The target is the beta subunit of a bacterial pyruvate dehydrogenase E1 component.

Target sequence: MVKNVIMPKVSDVMENGTVASWLKKEGDKVEKGEPLLEIEVEKAIMEIESEYDGYLRKILVKEGETVPVGTILAYITDTLDENIPE

Starting minibinder sequence: ESKAEEYGRRGEKAREVARRAAPGDRALRRYLAETVERLIENVERDADESERERYVRRLRAILREIQ

Predicted starting complex, target first:
């Protein structure tokens, strides 16, 4: 099953967020609660934990890019052989 | 780095973010507090006995500051 990693609304005033860094690479196994990426919000860098167990299959938003809250940042799947969008 | 050291470092980062945030940003404070709560649970589960109590106390102090 394909699970979407989205840019979260972590601040009352947040409309956009910047991906500061990815802490995992495509193909990596990820666990729920594990740091997945860092985002910049209000001049602070904060870690965002994975909400899912699985495999990080595709990163859609690269480091340095600024996107609206709710944008899909990456796909996580249960297995490496599942089809993913695009 | 041990598991306890990792969780402690992540807690210190959460505190740094909270200190920089606008005081009235309740969503951010709640997000950070929930993160530190999970880190405390992780220390209780994963840390070596020799480090567990020290890091739980440290993270609880951070949680009180954020809340």
């Amino acid at each position: 099953m394909v699970k979407n990693v989205i840019m979260p609304k972590v601040s009352d005033v947040m409309e956009n967020g910047t991906v500061a860094s990815w802490l995992k690479k495509e193909g990596d196994k990820v666990e729920k609660g594990e740091p997945l990426l860092e985002i910049e919000v209000e001049k602070a860098i904060m870690e965002i934990e994975s909400e899912y167990d699985g495999y990080l299959r595709k990163i859609l938003v690269k480091e340095g890019e600024t996107v609206p809250v709710g944008t899909i940042l990456a796909y996580i799947t249960d297995t490496l052989d599942e089809n993913i969008p695009e | 780095e041990s598991k306890a050291e990792e969780y402690g470092r992540r807690g210190e980062k959460a505190r740094e973010v909270a200190r920089r945030a606008a005081p009235g940003d309740r969503a951010l404070r709640r997000y950070l507090a929930e993160t530190v709560e999970r880190l405390i649970e992780n220390v209780e589960r994963d840390a070596d006995e020799s480090e567990r109590e020290r890091y739980v106390r440290r993270l609880r102090a951070i949680l009180r500051e954020i809340q």

All structures and binding effects described here are computational predictions, with no experimental measurement behind them.

Mutant K13->W alters a lysine in the binder's first helix that forms a salt bridge with target E38 and lies against target I45 and E47. Predicted target binding is greatly diminished, and the starting design remains the parent sequence. No reliable complex emerges. A bulky, rigid indole probably fits poorly where a flexible, positive side chain runs between acidic residues.

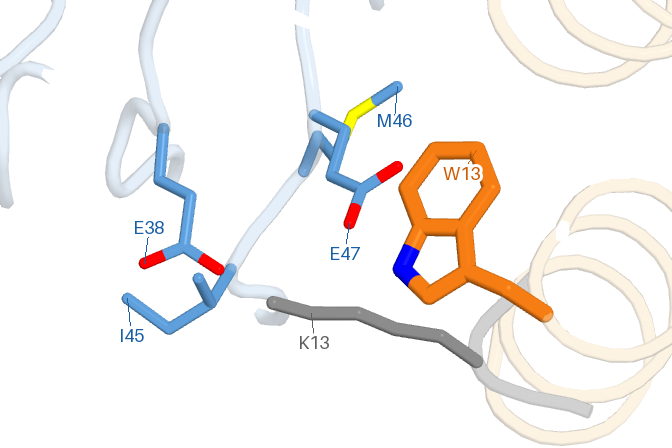
K13->W near target E38, I45, M46 and E47, with the old side chain in gray, the new one in orange and target residues in blue. In every panel, a dashed line is a polar contact in that particular model; the text goes by what most predictions agree on, which may be fewer bonds.

In R9->D + Y31->F, the first-helix arginine only grazes target E47, while the second-helix tyrosine rests on target V10, M46 and I48. This variant is predicted to bind far worse and is set aside. Its placement on the target is uncertain. Aspartate may be repelled by target E47, but this mutant alone cannot separate the charge reversal from the loss of the tyrosine hydroxyl.

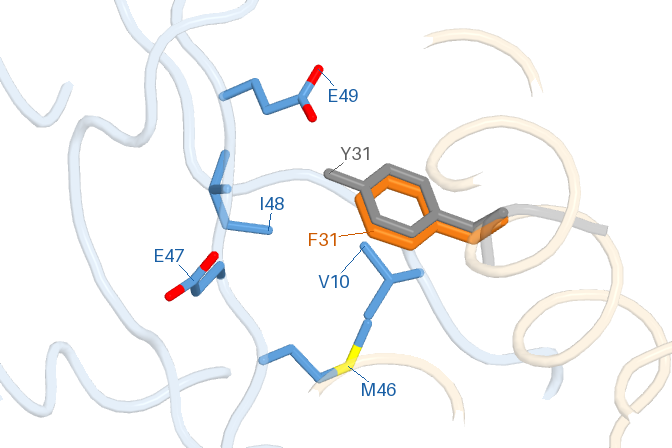
Y31->F, one replacement of the pair, with target V10, M46, E47, I48 and E49.

R10->H + L28->P changes both of these helices. Binder R10 hydrogen-bonds to the backbone of target G33, leans on P35 and forms salt bridges with E47 and E49. Binder L28 contacts target V10 and M46 and shares a backbone hydrogen bond with V10. The change badly hurts predicted binding and is not kept. No convincing bound arrangement is found. Either replacement could be responsible: histidine lacks arginine's reach and dependable charge, and proline has no backbone NH to donate.

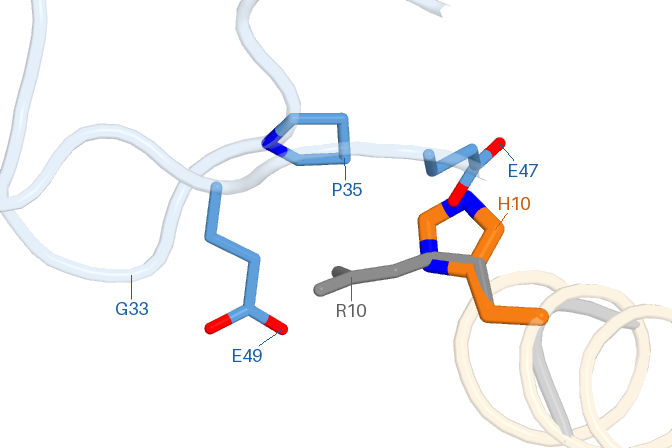
R10->H, overlaid on the parent's pose, with target G33, P35, E47 and E49.

Y31->F by itself removes the hydroxyl from the ring that covers target V10, M46 and I48. As a result, predicted affinity is neither appreciably gained nor lost, and the parent sequence keeps tyrosine. Phenylalanine covers the same residues, so the ring appears to matter more than the hydroxyl. This points to R9->D, alone or in combination, as the source of the earlier pair's loss.

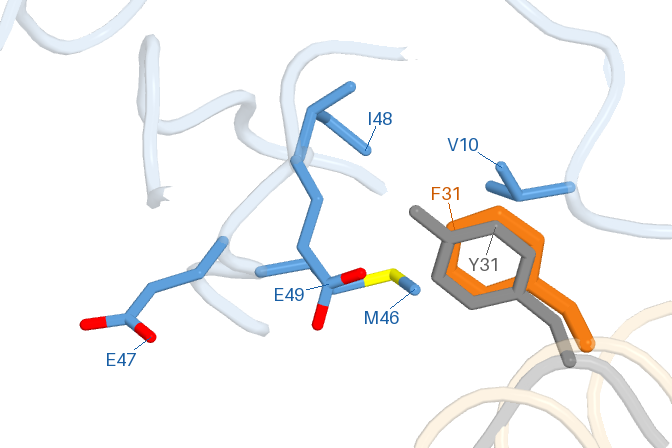
The single replacement Y31->F with target V10, M46, E47, I48 and E49.

R20->L replaces a first-helix arginine in marginal contact with target K43. It is expected to strengthen the complex, and it enters the parent sequence. Leucine settles against target A44, while binder K13 gives up its salt bridge with target E38 and its packing against E47. The new nonpolar contact, perhaps helped by removing a positive charge near target K43, seems to outweigh those losses.

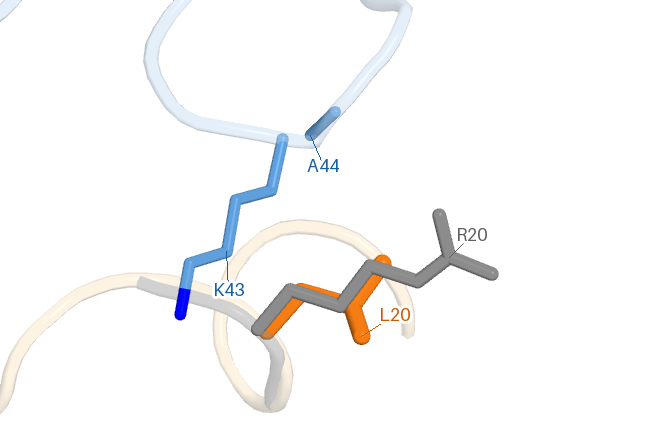
R20->L with target K43 and A44.

R10->N + A27->R alters the arginine that now engages target G33, P35 and E49, along with an alanine early in the second helix that sits against target S11 and D12. Computed affinity turns out far lower, and neither replacement is retained. The model cannot place this binder with confidence. Asparagine is probably too short to stand in for R10, although the large new side chain at position 27 may also contribute.

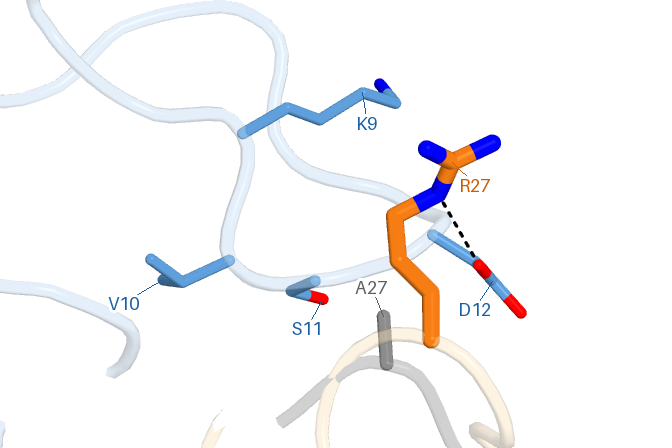
A27->R, one replacement of the pair, with target K9, V10, S11 and D12.

Mutant R10->A trims to a methyl group the side chain that reaches target G33, P35 and E49. Modelled target binding is sharply diminished, so R10 stays. There is no trustworthy bound structure. Losing this arginine is thus enough for a large drop, presumably because it supplies a hydrogen bond, packing and a complementary charge all at once.

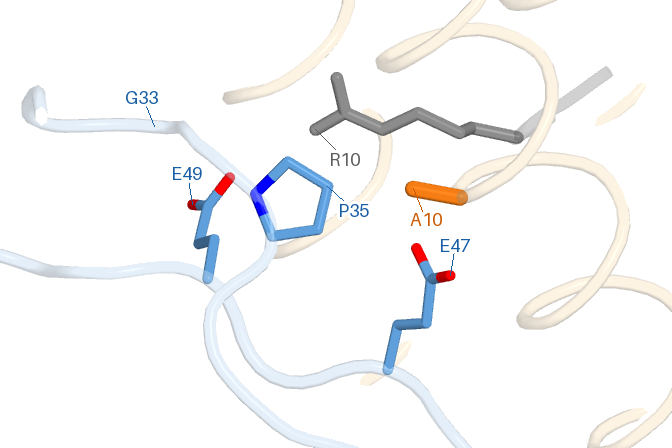
R10->A with target G33, P35, E47 and E49.

D25->N lies in the binder loop between the first two helices. The aspartate hydrogen-bonds to target S11 and the backbone of D12, despite sitting near the negative charges of target D12 and E42. The variant is predicted to bind much worse and is dropped. It has no well-defined position on the target. Removing the charge might seem attractive, but asparagine also turns an acceptor oxygen into a donor group, which may upset the hydrogen bonding.

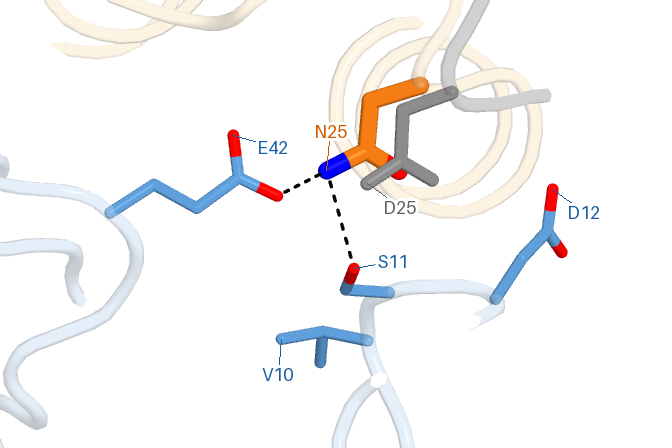
D25->N with target V10, S11, D12 and E42.

E34->R reverses the charge of a second-helix residue that has no persistent contact with the target. The change hurts predicted binding, and the parent sequence keeps glutamate. Arginine makes no lasting contact either, so the interface contacts do not explain the result.

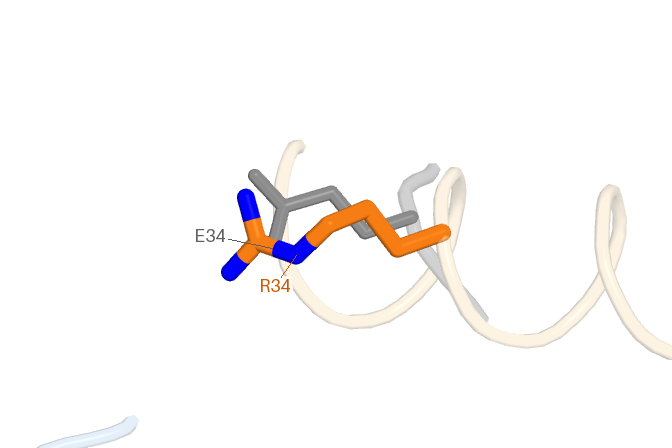
E34->R, with no target residue near enough to be drawn.

A27->M lengthens the small side chain beside target S11 and D12. As a result, predicted affinity is gained, and M27 joins L20 in the parent sequence. Methionine keeps those contacts and extends to target K9 and V10. Its flexible, nonpolar chain probably helps by lying along more of this target loop.

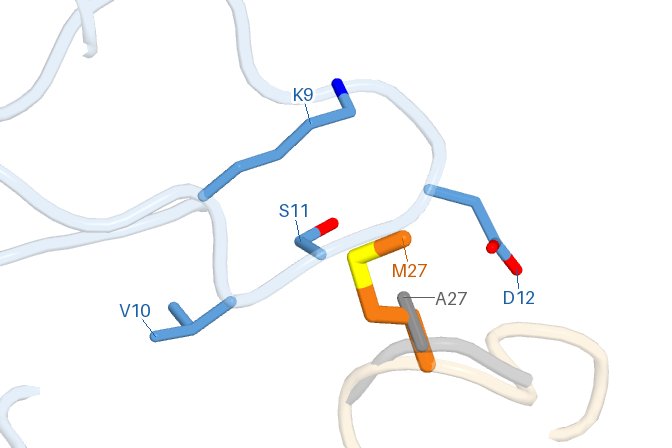
A27->M with target K9, V10, S11 and D12.

R10->V puts a branched hydrophobic residue in place of the arginine contacting target G33, P35 and E49. It is expected to weaken the complex severely and is not carried forward. No dependable binding mode appears. Like alanine, valine offers neither a side-chain hydrogen bond nor a charge, and its extra nonpolar bulk apparently cannot compensate.

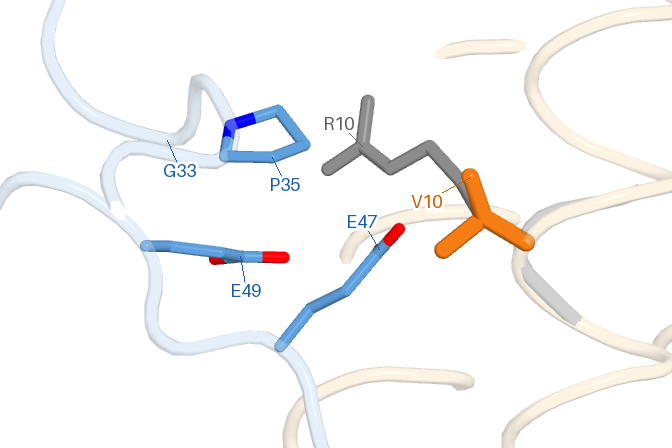
R10->V, overlaid on the parent's pose, with target G33, P35, E47 and E49.

R26->Y + Y31->H changes two second-helix residues. Binder R26 hydrogen-bonds through its backbone to target D12, and binder Y31 lies over target V10, M46 and I48. Computed affinity turns out much lower, leaving the parent sequence as it is. Y26 preserves the backbone bond, whereas H31 holds on to target M46 only. A smaller, more polar ring on this hydrophobic patch is a plausible cause, though removing a positive charge near target D12 could matter too.

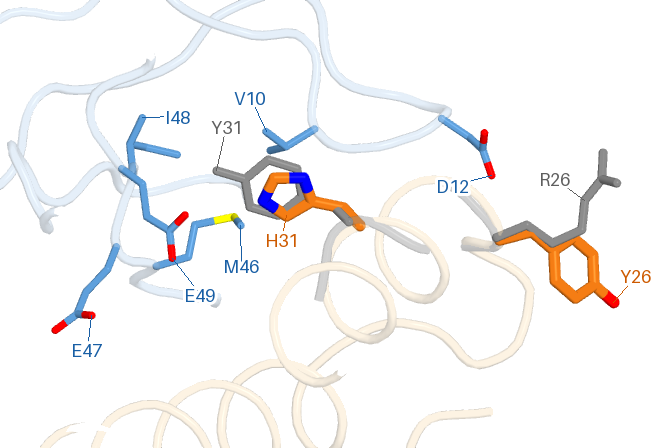
R26->Y + Y31->H with target V10, D12, M46, E47, I48 and E49.

Mutant G24->N adds a side chain to a loop glycine that just brushes target D12. Predicted target binding is roughly preserved, and the parent sequence retains glycine. Asparagine is equally peripheral, which suggests that the loop has room for it but offers it no useful partner.

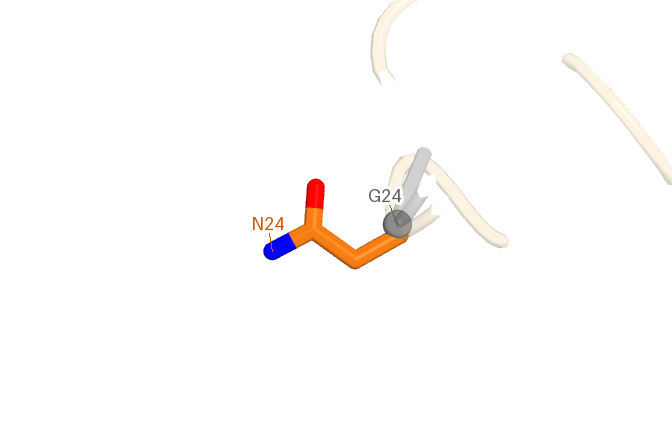
G24->N, with no target residue within drawing range.

M27->N exchanges the methionine lying along target K9, V10, S11 and D12 for a shorter, polar residue. The variant probably binds worse, according to the prediction, so M27 stays. Asparagine hydrogen-bonds to the backbone of target K9, and its own backbone bonds to D12, but its packing shrinks to S11 and D12. The polar bonds, which compete with water, seem to be worth less than methionine's broader coverage.

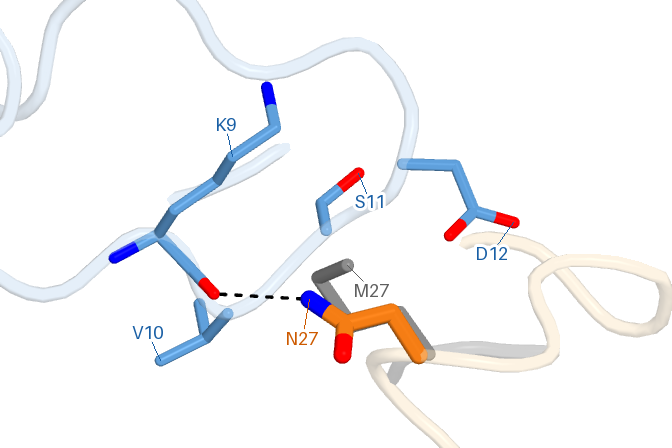
M27->N with target K9, V10, S11 and D12.

D25->Q lengthens and neutralizes the loop residue that hydrogen-bonds to target S11 and the D12 backbone. The change strongly hurts modelled binding and is discarded. Glutamine still bonds to S11 but loses the bond to D12 and the packing against both, and the backbone bond from binder R26 to target D12 also disappears. Together with D25->N, this suggests that the two loops fit best around a short carboxylate.

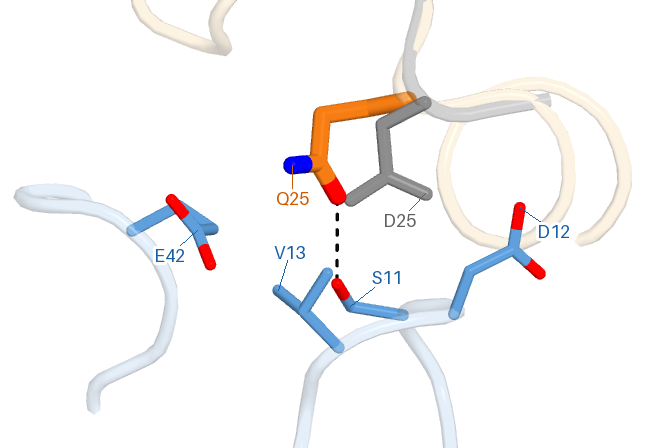
D25->Q with target S11, D12, V13 and E42.

T35->R replaces a second-helix threonine that scarcely reaches target E49. As a result, predicted affinity is lost relative to the parent sequence, which keeps threonine. Arginine does lie against target E49 and forms a salt bridge with it, so the new contacts do not account for the decline. One possibility is that it competes with binder R10, which already pairs with that glutamate.

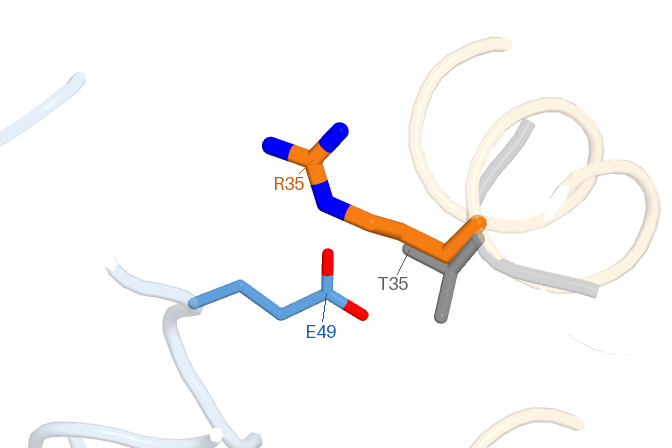
T35->R with target E49.

M27->H + L32->Y alters the methionine spanning target K9 through D12 and a second-helix leucine in slight contact with target M46. The pair is expected to weaken the complex greatly, and neither replacement is adopted. The bound geometry is too uncertain to interpret. Histidine may follow the target loop less well than methionine, or tyrosine may crowd the binder's helices, but the two effects cannot be separated.

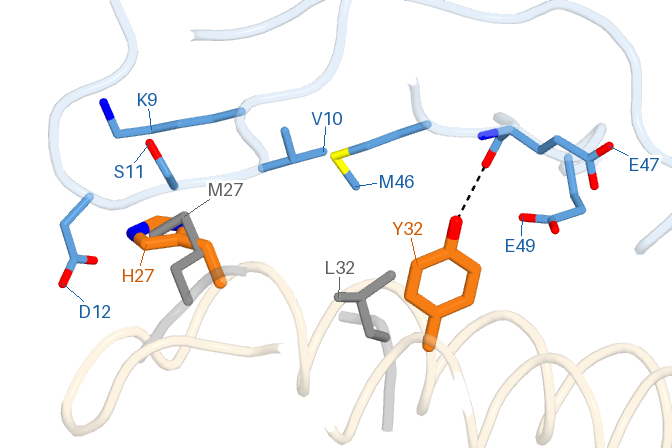
M27->H + L32->Y with target K9, V10, S11, D12, M46, E47 and E49.

A22->D + E41->A changes a loop alanine and a second-helix glutamate, neither in sustained contact with the target. Computed affinity turns out higher, and both replacements enter the parent sequence. The backbone of binder D22 now hydrogen-bonds to target E42, while A41 stays out of steady contact. Aspartate may favor a loop shape that presents this backbone group, but neither replacement is tested alone, so the gain belongs to the pair.

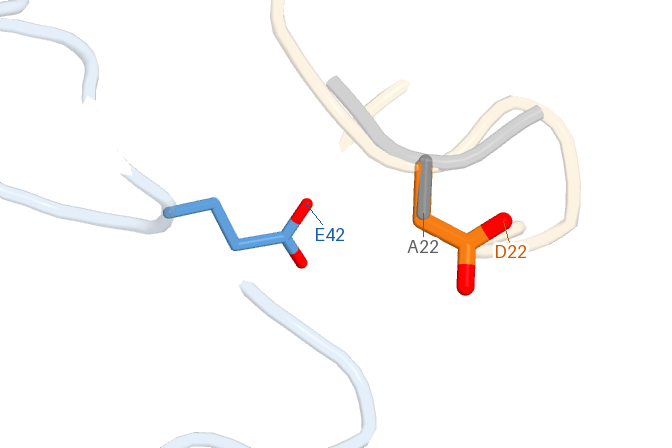
A22->D, one replacement of the pair, with target E42.

The best design overall carries R20->L + A22->D + A27->M + E41->A, and its predicted binding is far better than that of the starting design, with a confidently modelled interface.

Final sequence: ESKAEEYGRRGEKAREVARLADPGDRMLRRYLAETVERLIANVERDADESERERYVRRLRAILREIQ

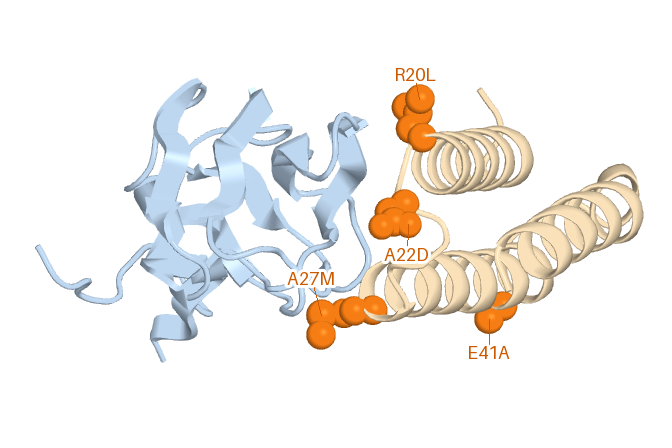
The whole final complex, with the target in pale blue, the binder in pale orange and side chains that differ from the start as orange spheres.

The predictions favor a binder that covers the target's hydrophobic residues and holds polar anchors on either side. One anchor is arginine at binder position 10, which reaches target G33, P35, E47 and E49, with binder R38 also pairing with E49. The other is aspartate at position 25, which hydrogen-bonds to target S11 and D12 and is preferred to either amide despite the nearby acids. Backbone hydrogen bonds from binder positions 26 to 28 secure the same target loop, and position 22 adds one to target E42, with D22 and A41 supported only as a pair.

Between the anchors, the predictions favor nonpolar side chains: binder V17 and L20 against target A44, binder L28 and Y31 over target V10 and M46, and a long, flexible methionine at position 27 along target K9 through D12. Phenylalanine serves about as well as tyrosine at position 31. The replacements to avoid are shorter residues at 10, amides at 25, tryptophan at 13, asparagine at 27, arginine at 34 or 35, and probably aspartate at 9. Proline at 28, histidine at 27 or 31 and tyrosine at 32 are suspect, though seen only in double mutants. An added salt bridge or hydrogen bond does not by itself improve predicted binding here, and the single replacements that help both extend nonpolar packing while leaving the anchors in place.